Engineer: An aspartate sits in a loop of our target, a DUF3168 domain-containing protein from Pseudomonadota, beside a helix bearing two phenylalanines. A 91-residue minibinder is modelled against that site.

The target sequence is MTNASFALQSAVFAALCADETMQSLVGVPPRLYDAVPPNPVFPYAVLGDGSETNAGTATEESSEHILTLTAWSQNGGHAESKSIADAIRFRLNNATLSLDGHALVDLRFVDCDYARQTDGETYSAKLRFRAVTEPI

The starting binder is SKELAREILEIAEEVGSPRPYGLVQYILQNEGLSDEQLEELKEDLKEMVEGFKEEYEEEKEEYGEEEAFGYLTNELSKKLVEKVKEIKAKN

Backbone model:
């Protein structure tokens, strides 16, 4: 059985890879990474660290996940990273995704933090989602 | 077939990255590949994953684990997209 977090992350990659808006913003295949290659081309997005917490009861197994995706941009302001964040939010919020060995009960947007990095050139949009999964 | 799709996913899982695994899931769900095309994909993916494993062991010694993994999983993902296009173009 595939780990629930791995299955969820894999399904998120599958959904974003198929998304036409993501393709228009970050390329084909989308520059969406779990491990960022050296000297990445901007813009790109990263599925970052997350967490998995027991959400089950004595009689039902369930997991709660926090997912973080960060869009990175160097295009003279916040507009590009916000566009990428909107595309990610639009595709994933309340999405139905097929997970290997698990059912996705809920996937919802929590918040997004926009920042200019200390180099003055790089802009980020860091999205958080909450997901609930159950084993099949 | 469902058995063939499961075999392909098991091969992709050996990479240890959700990115190529998710890309394979997308391909299996959306590209409409015949069983003959899936057999070709399976054989191509086996070779790609074996190459990935060999290159990773070499590259991590020179560049470190994080850089090698990021570079090679990205290269594998790009090759996978190209291979699917080639497989579909053969008719």
């Amino acid at each position: 059985m595939t780990n629930a977090s791995f299955a969820l992350q894999s399904a998120v990659f599958a959904a974003l890879c198929a998304d036409e808006t993501m393709q228009s913003l970050v390329g084909v295949p989308p520059r969406l990474y779990d491990a960022v290659p050296p000297n990445p081309v901007f813009p790109y997005a990263v599925l970052g660290d997350g967490s998995e917490t027991n959400a089950g009861t004595a009689t039902e197994e369930s997991s709660e996940h926090i997912l973080t995706l960060t869009a990175w941009s160097q295009n003279g302001g916040h507009a590009e990273s916000k566009s990428i964040a909107d595309a990610i939010r639009f595709r994933l919020n309340n999405a139905t995704l097929s997970l290997d060995g698990h059912a996705l009960v809920d996937l919802r947007f929590v918040d997004c933090d926009y920042a200019r990095q200390t180099d003055g050139e790089t802009y980020s949009a860091k999205l958080r989602f909450r997901a609930v999964t159950e084993p099949i | 077939s469902k058995e063939l799709a499961r075999e392909i996913l098991e091969i992709a899982e050996e990479v240890g990255s959700p990115r190529p695994y998710g890309l394979v899931q997308y391909i299996l769900q959306n590209e409409g590949l015949s069983d003959e095309q899936l057999e070709e994909l399976k054989e191509d993916l086996k070779e790609m994953v074996e190459g990935f494993k060999e290159e990773y062991e070499e590259e991590k010694e020179e560049y470190g684990e994080e850089e090698a993994f990021g570079y090679l999983t990205n290269e594998l993902s790009k090759k996978l997209v190209e291979k699917v296009k080639e497989i579909k173009a053969k008719n």

Analyst: All the structures and shifts in binding here are predictions, not measurements. Each round starts from the best design so far, and its swaps carry forward only if the variant ranks higher.

Engineer: We begin with binder swaps P18L and E67L. P18, in helix 2, nestles among target F6, Q9, S10, F13 and D34, while E67, in helix 4, meets target P38. What happens?

Analyst: The variant ranks lower. L18 reaches target L47 and makes a backbone hydrogen bond to D34 but leaves S10, and L67 only grazes P38. Compact proline may fit better, though either swap could be responsible.

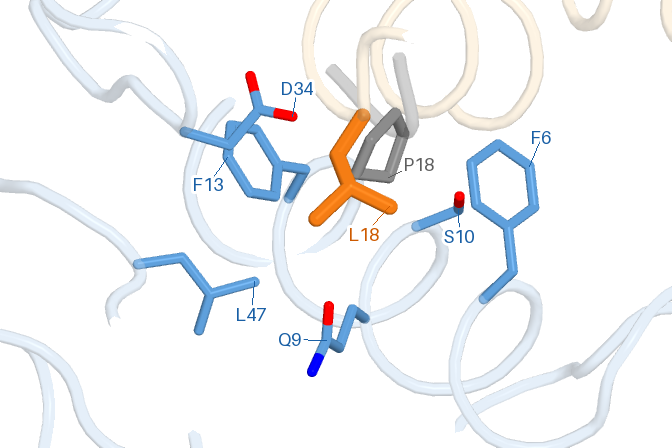
P18L among target F6, F13, D34 and L47, with the old side chain gray, the new one orange and target residues blue. Throughout, dashed lines are the polar contacts of just the one model drawn; the text follows the consensus of the predictions, so the two can differ.

Engineer: What about R19W with Y26M, both in helix 2? R19 lies against target F13 and Y33 and hydrogen-bonds to the L32 backbone. Y26 covers target A14 and A18.

Analyst: Predicted binding is far weaker, and the binder cannot be placed reliably. Rigid tryptophan may not fit where a flexible polar chain does, but losing the tyrosine could also matter.

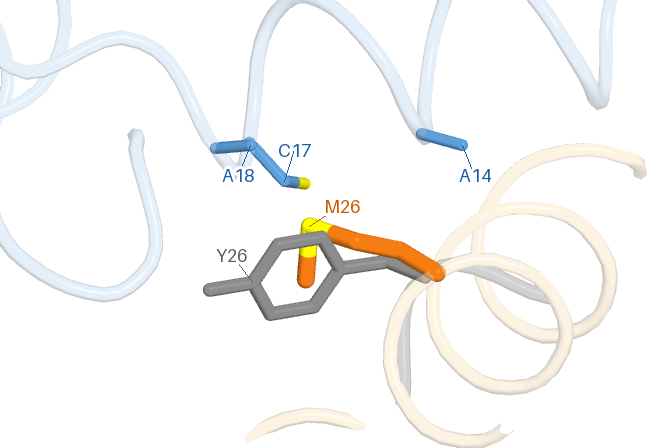
Y26M overlaid on the earlier pose, near target A14, C17 and A18.

Engineer: And R19Q, at that same spot by target F13 and Y33, with V81W? V81, in helix 4, touches target P29.

Analyst: This ranks higher and becomes the best design so far. Q19 keeps arginine's contacts and adds a hydrogen bond to the target's D34 backbone, while W81 stays on P29. Binder R6 gains a salt bridge to target D100, and binder F69 slips off A35. An amide can both donate and accept hydrogen bonds, which plausibly suits this exposed backbone, although the tryptophan may contribute too.

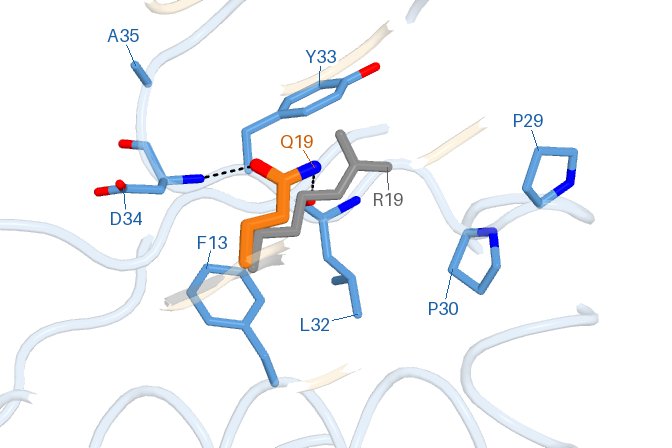
R19Q beside target F13, L32, Y33 and D34.

Engineer: In helix 4, E67 rests on target P38, and F69 now just brushes D34 and A35. How do E67D and F69Y fare?

Analyst: The rank is about the same, so neither is kept. D67 still meets target P38, and Y69 settles onto A35. Both swaps are conservative, which may be why little changes.

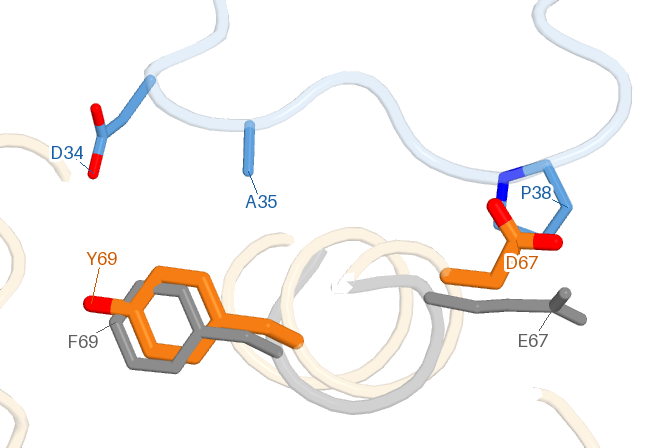
F69Y and E67D with target D34, A35 and P38.

Engineer: Next come P18A and Q25A. The proline sits between the target's phenylalanines and D34, and Q25, in helix 2, skims target S10, A11, S98 and D100.

Analyst: That pair ranks far lower. A18 loses target D34, A25 has no lasting contact, and binder R6 and Y21 both lose their links to D100. Trimming both side chains probably loosens the seating of the helix.

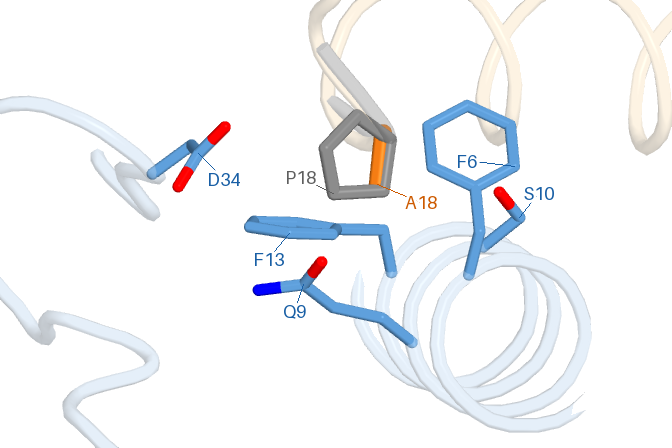
P18A among target F6, Q9, S10, F13 and D34.

Engineer: R6, in helix 1, pairs with target D100. Y21, in helix 2, hydrogen-bonds to that aspartate and leans on F6 and S10. What do R6E and Y21K do?

Analyst: Predicted binding is essentially unchanged. E6 lets go, but K21 takes over the salt bridge, keeps S10 and hydrogen-bonds to target T2. Binder E13 also bonds to T2, though it comes near the like-charged D100. Moving the positive charge seems an even trade.

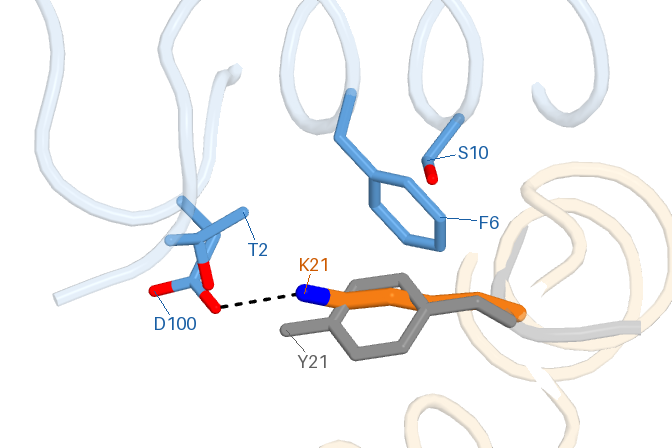
Y21K near target T2, F6, S10 and D100.

Engineer: Suppose R6Y replaces the partner of target D100, and Q19F replaces the amide bonded to the target's L32 and D34 backbone.

Analyst: The design ranks far lower, with no trustworthy placement. A phenyl ring cannot make those hydrogen bonds. Together with the R19W round, this suggests that position 19 dislikes aromatics, though neither swap comes alone.

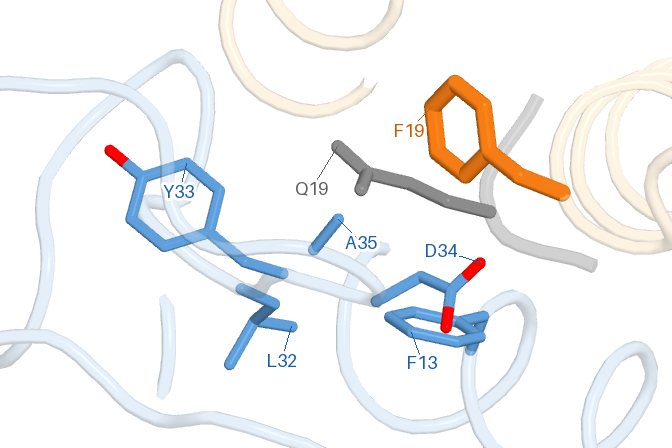
Q19F overlaid on the earlier pose, by target F13, L32, Y33 and D34.

Engineer: With those same contacts in play, how about R6K and Q19S?

Analyst: Binding is predicted to be much weaker. K6 makes no steady contact despite its charge, and S19 retains only target F13. Serine is probably too short to reach the loop backbone, so polarity alone seems insufficient.

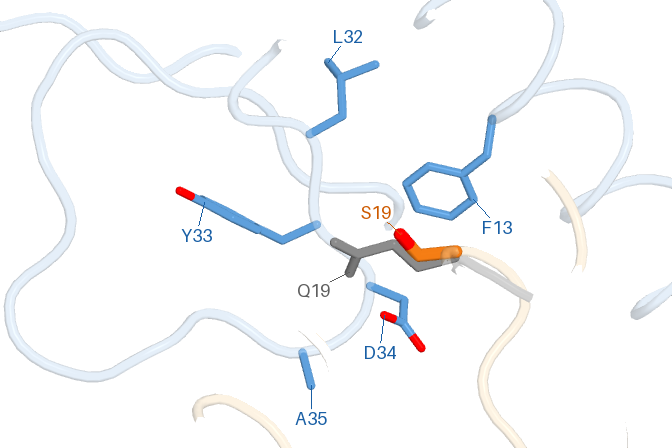
Q19S beside target F13, L32, Y33 and D34.

Engineer: This round combines Q29E and W81F. Q29, in helix 2, lightly touches target S98, and W81 sits against P29.

Analyst: It comes out about level, and both are left behind. E29 remains marginal, F81 contacts target V28 and P29, and binder Q19 loses its bond to L32. A smaller aromatic ring appears adequate on this nonpolar loop.

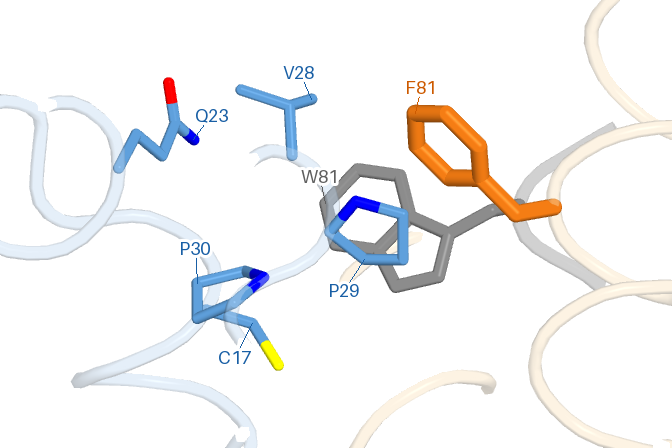
W81F near target C17, Q23, V28, P29 and P30.

Engineer: What of Q25H and W81I, changing the glutamine at the fringe of target S10 and A11 and the tryptophan on P29?

Analyst: They rank much lower. H25 only brushes target S98, while I81 still meets P29. Histidine may fit poorly, or isoleucine may cover less than a ring, but the contacts don't explain so large a drop.

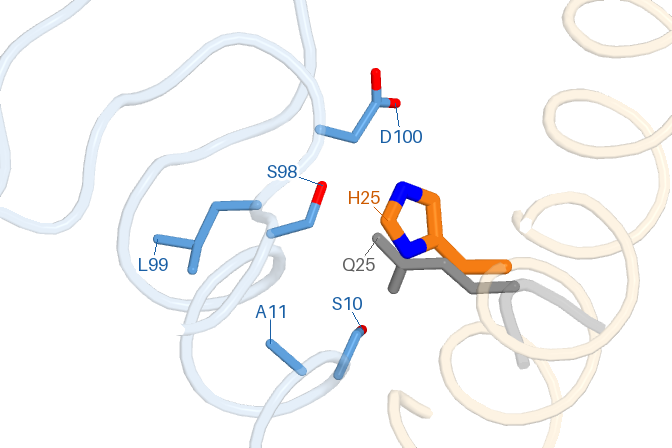
Q25H with target S10, A11, S98 and D100.

Engineer: Now R6E comes with G70S. R6 bridges to target D100, and G70, in helix 4, passes close to A35, V36 and P37.

Analyst: Predicted binding is weaker. Binder S70 contacts target A35, but the salt bridge goes and binder E67 leaves P38. Unlike in the earlier R6E round, no lysine at position 21 compensates, which may explain the difference. Serine might also nudge helix 4 away.

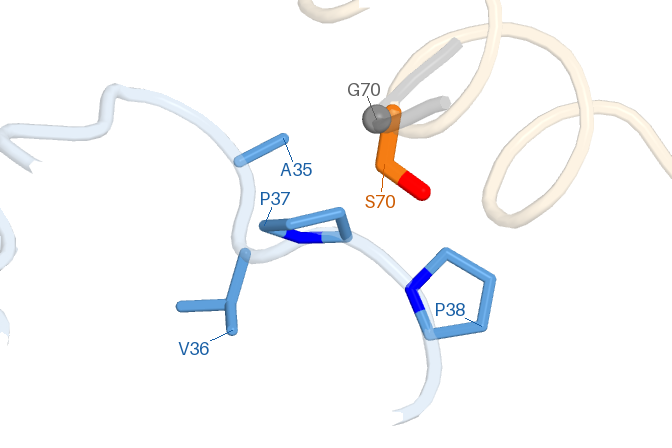
G70S along target A35, V36, P37 and P38.

Engineer: Binder S17, in a loop, hydrogen-bonds to target D34, and G22, in helix 2, faintly touches S10 and A14. Where do S17R and G22H land?

Analyst: Far lower in rank, and the binding arrangement is uncertain. Glycine may let the two helices approach closely, leaving no room for histidine, and arginine may be too long to replace serine's hydrogen bond.

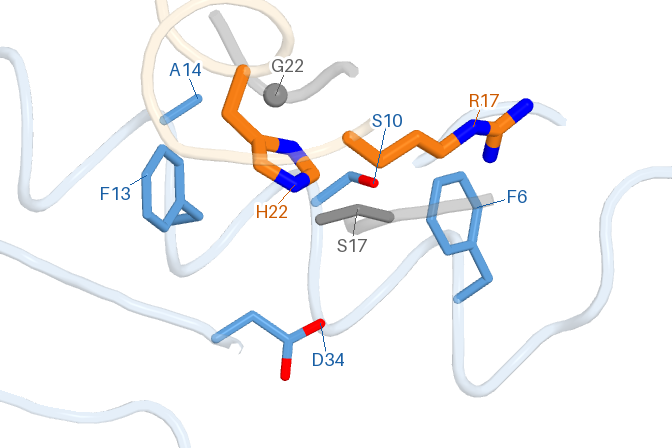
G22H and S17R near target S10, F13, A14 and D34.

Engineer: Take Q25M with N30M. Q25 only skims target S10, A11, S98 and D100, and N30, in a binder loop, has no stable partner.

Analyst: Predicted binding is stronger, making this the best design so far. M25 lies against target S10 and A11, M30 stays unengaged, and binder W81 adds target C17 and Q23. Flexible, nonpolar methionine plausibly fills the space over those small residues, though an indirect effect of M30 cannot be excluded.

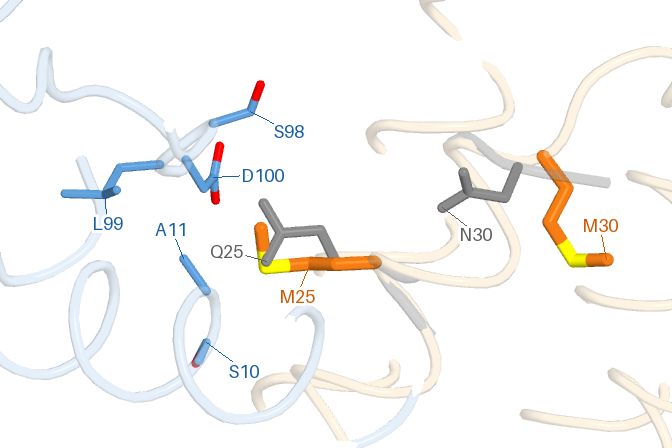
Q25M and N30M with target S10, A11, S98 and D100.

Engineer: How do S17N and P18H compare? S17 bonds to target D34, and P18 sits among F6, Q9, S10, F13 and D34.

Analyst: They rank far lower. N17 touches D34 without a hydrogen bond. H18 bonds to D34 and reaches target L47 but loses F13, and binder Q19 loses its D34 backbone bond. Binder Y26 and F69 regain target A14 and A35, respectively. The new contacts apparently cannot replace the original arrangement around the aspartate.

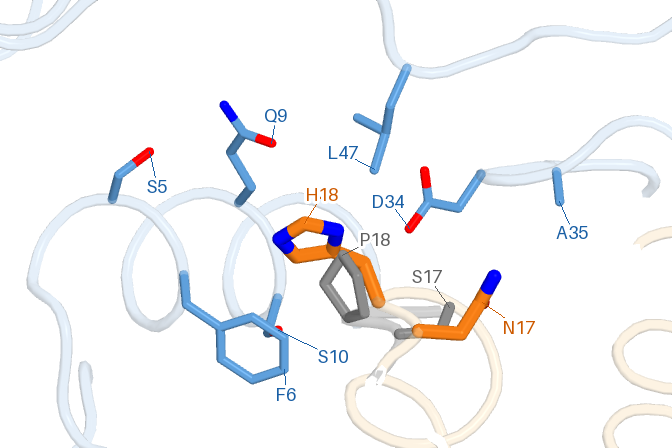
P18H and S17N among target F6, Q9, D34 and L47.

Engineer: And E13K with G70A? E13, in helix 1, grazes target T2, while G70 hardly meets A35, V36 and P37.

Analyst: The rank scarcely moves, so neither carries forward. K13 hydrogen-bonds to T2 and A70 rests on A35. Binder Y26 gains target A14, while W81 loses C17. Both positions seem to tolerate some change, with gains and losses perhaps cancelling.

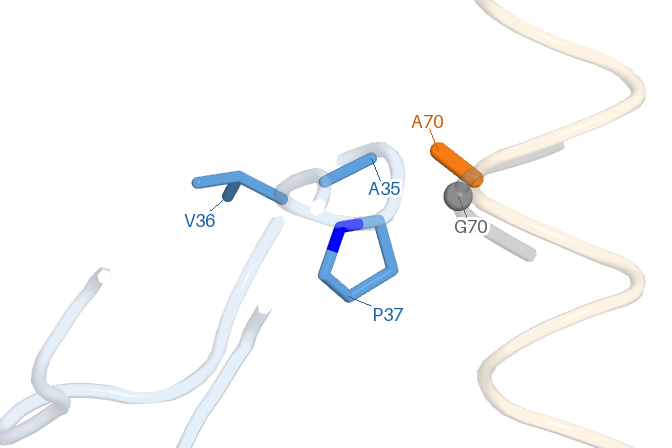
G70A beside target A35, V36 and P37.

Engineer: Consider E13W, again near target T2, with P18N, where the proline lies between the target's phenylalanines and D34.

Analyst: The prediction is weaker binding. W13 covers target T2 and F6, and N18 hydrogen-bonds to S10, the F6 backbone and, through its own backbone, D34. Binder Y26 and F69 gain contacts too. These additions don't explain the decline. Perhaps burying an amide and giving up proline's rigidity cost more than they return.

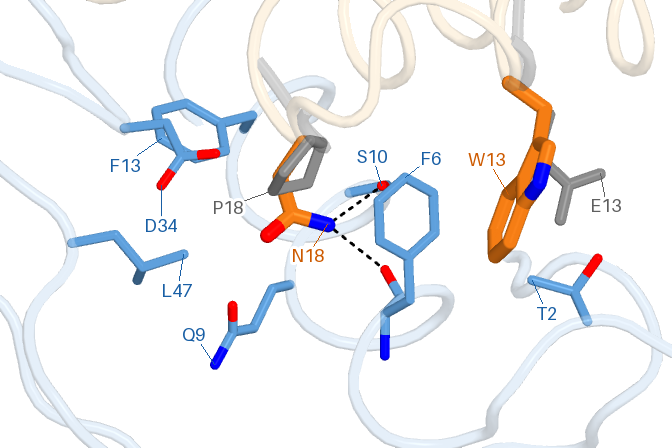
P18N and E13W with target T2, F6, S10 and D34.

Engineer: G22 faces target S10 and A14, and Y26 rests on A18. What follows from G22A and Y26N?

Analyst: A much lower rank, and no dependable model of the complex. Even a methyl group may crowd position 22, consistent with the G22H round. However, both variants lacking Y26 also fall sharply, so the causes cannot be separated.

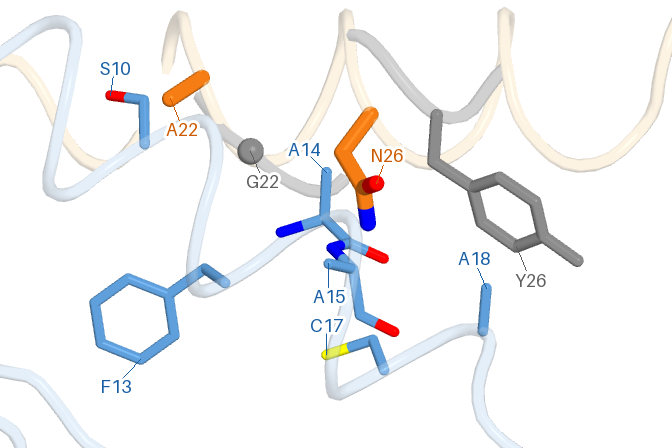
Y26N and G22A overlaid on the earlier pose, near target S10, A14 and A18.

Engineer: What about S17L and Q29Y? The serine bonds to target D34, and the glutamine just reaches S98.

Analyst: Predicted binding is far weaker, with the binder's position unresolved. Leucine's side chain cannot hydrogen-bond to the aspartate, a plausible cause, though the bulky tyrosine may also interfere.

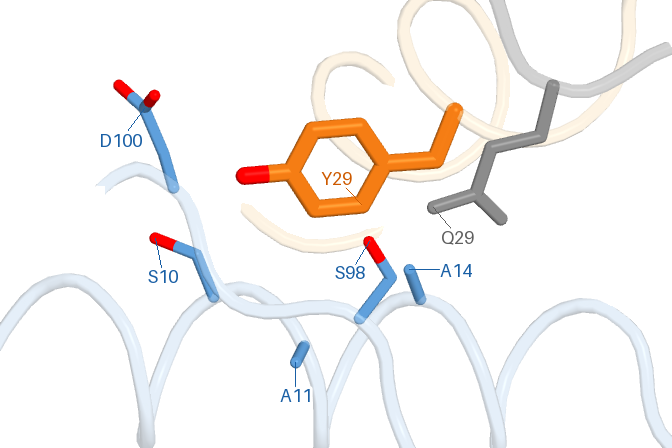
Q29Y near target S10, A11, A14, S98 and D100.

Engineer: Which design is best overall?

Analyst: The one carrying R19Q, Q25M, N30M and V81W. It ranks far higher than the start, and its interface is predicted with confidence.

Its sequence is SKELAREILEIAEEVGSPQPYGLVMYILQMEGLSDEQLEELKEDLKEMVEGFKEEYEEEKEEYGEEEAFGYLTNELSKKLWEKVKEIKAKN

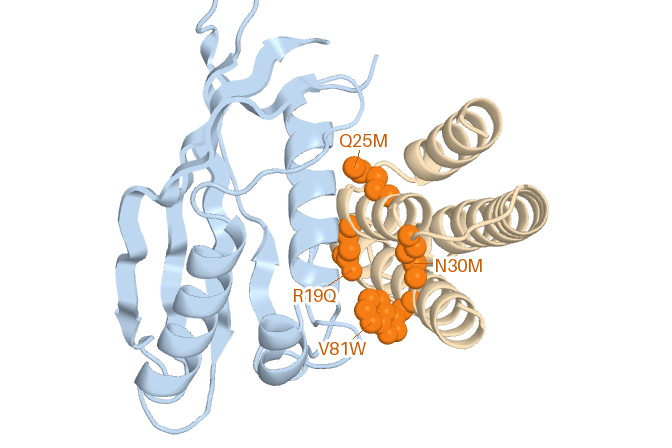
The final complex, with the target pale blue, the binder pale orange and side chains that differ from the start as orange spheres.

Engineer: So what does this target want from a binder?

Analyst: The swaps come in pairs, so single-position preferences are inferences. The predictions favor a core of binder S17 bonding to target D34, compact P18 against target F6 and F13, and Q19 reaching the L32 and D34 backbone. Along the target helix, they favor tiny G22, flexible nonpolar M25 and aromatic Y26 on the binder. An aromatic at binder position 81 suits the target's V28 and P29 loop, and a positive charge from binder R6 or K21 suits D100.

Binder positions 13, 29, 67, 69 and 70 accept some swaps without predicted gain. The predictions argue against replacing S17 or P18, putting a ring or a very short chain at 19, enlarging 22, or leaving target D100 without a partner.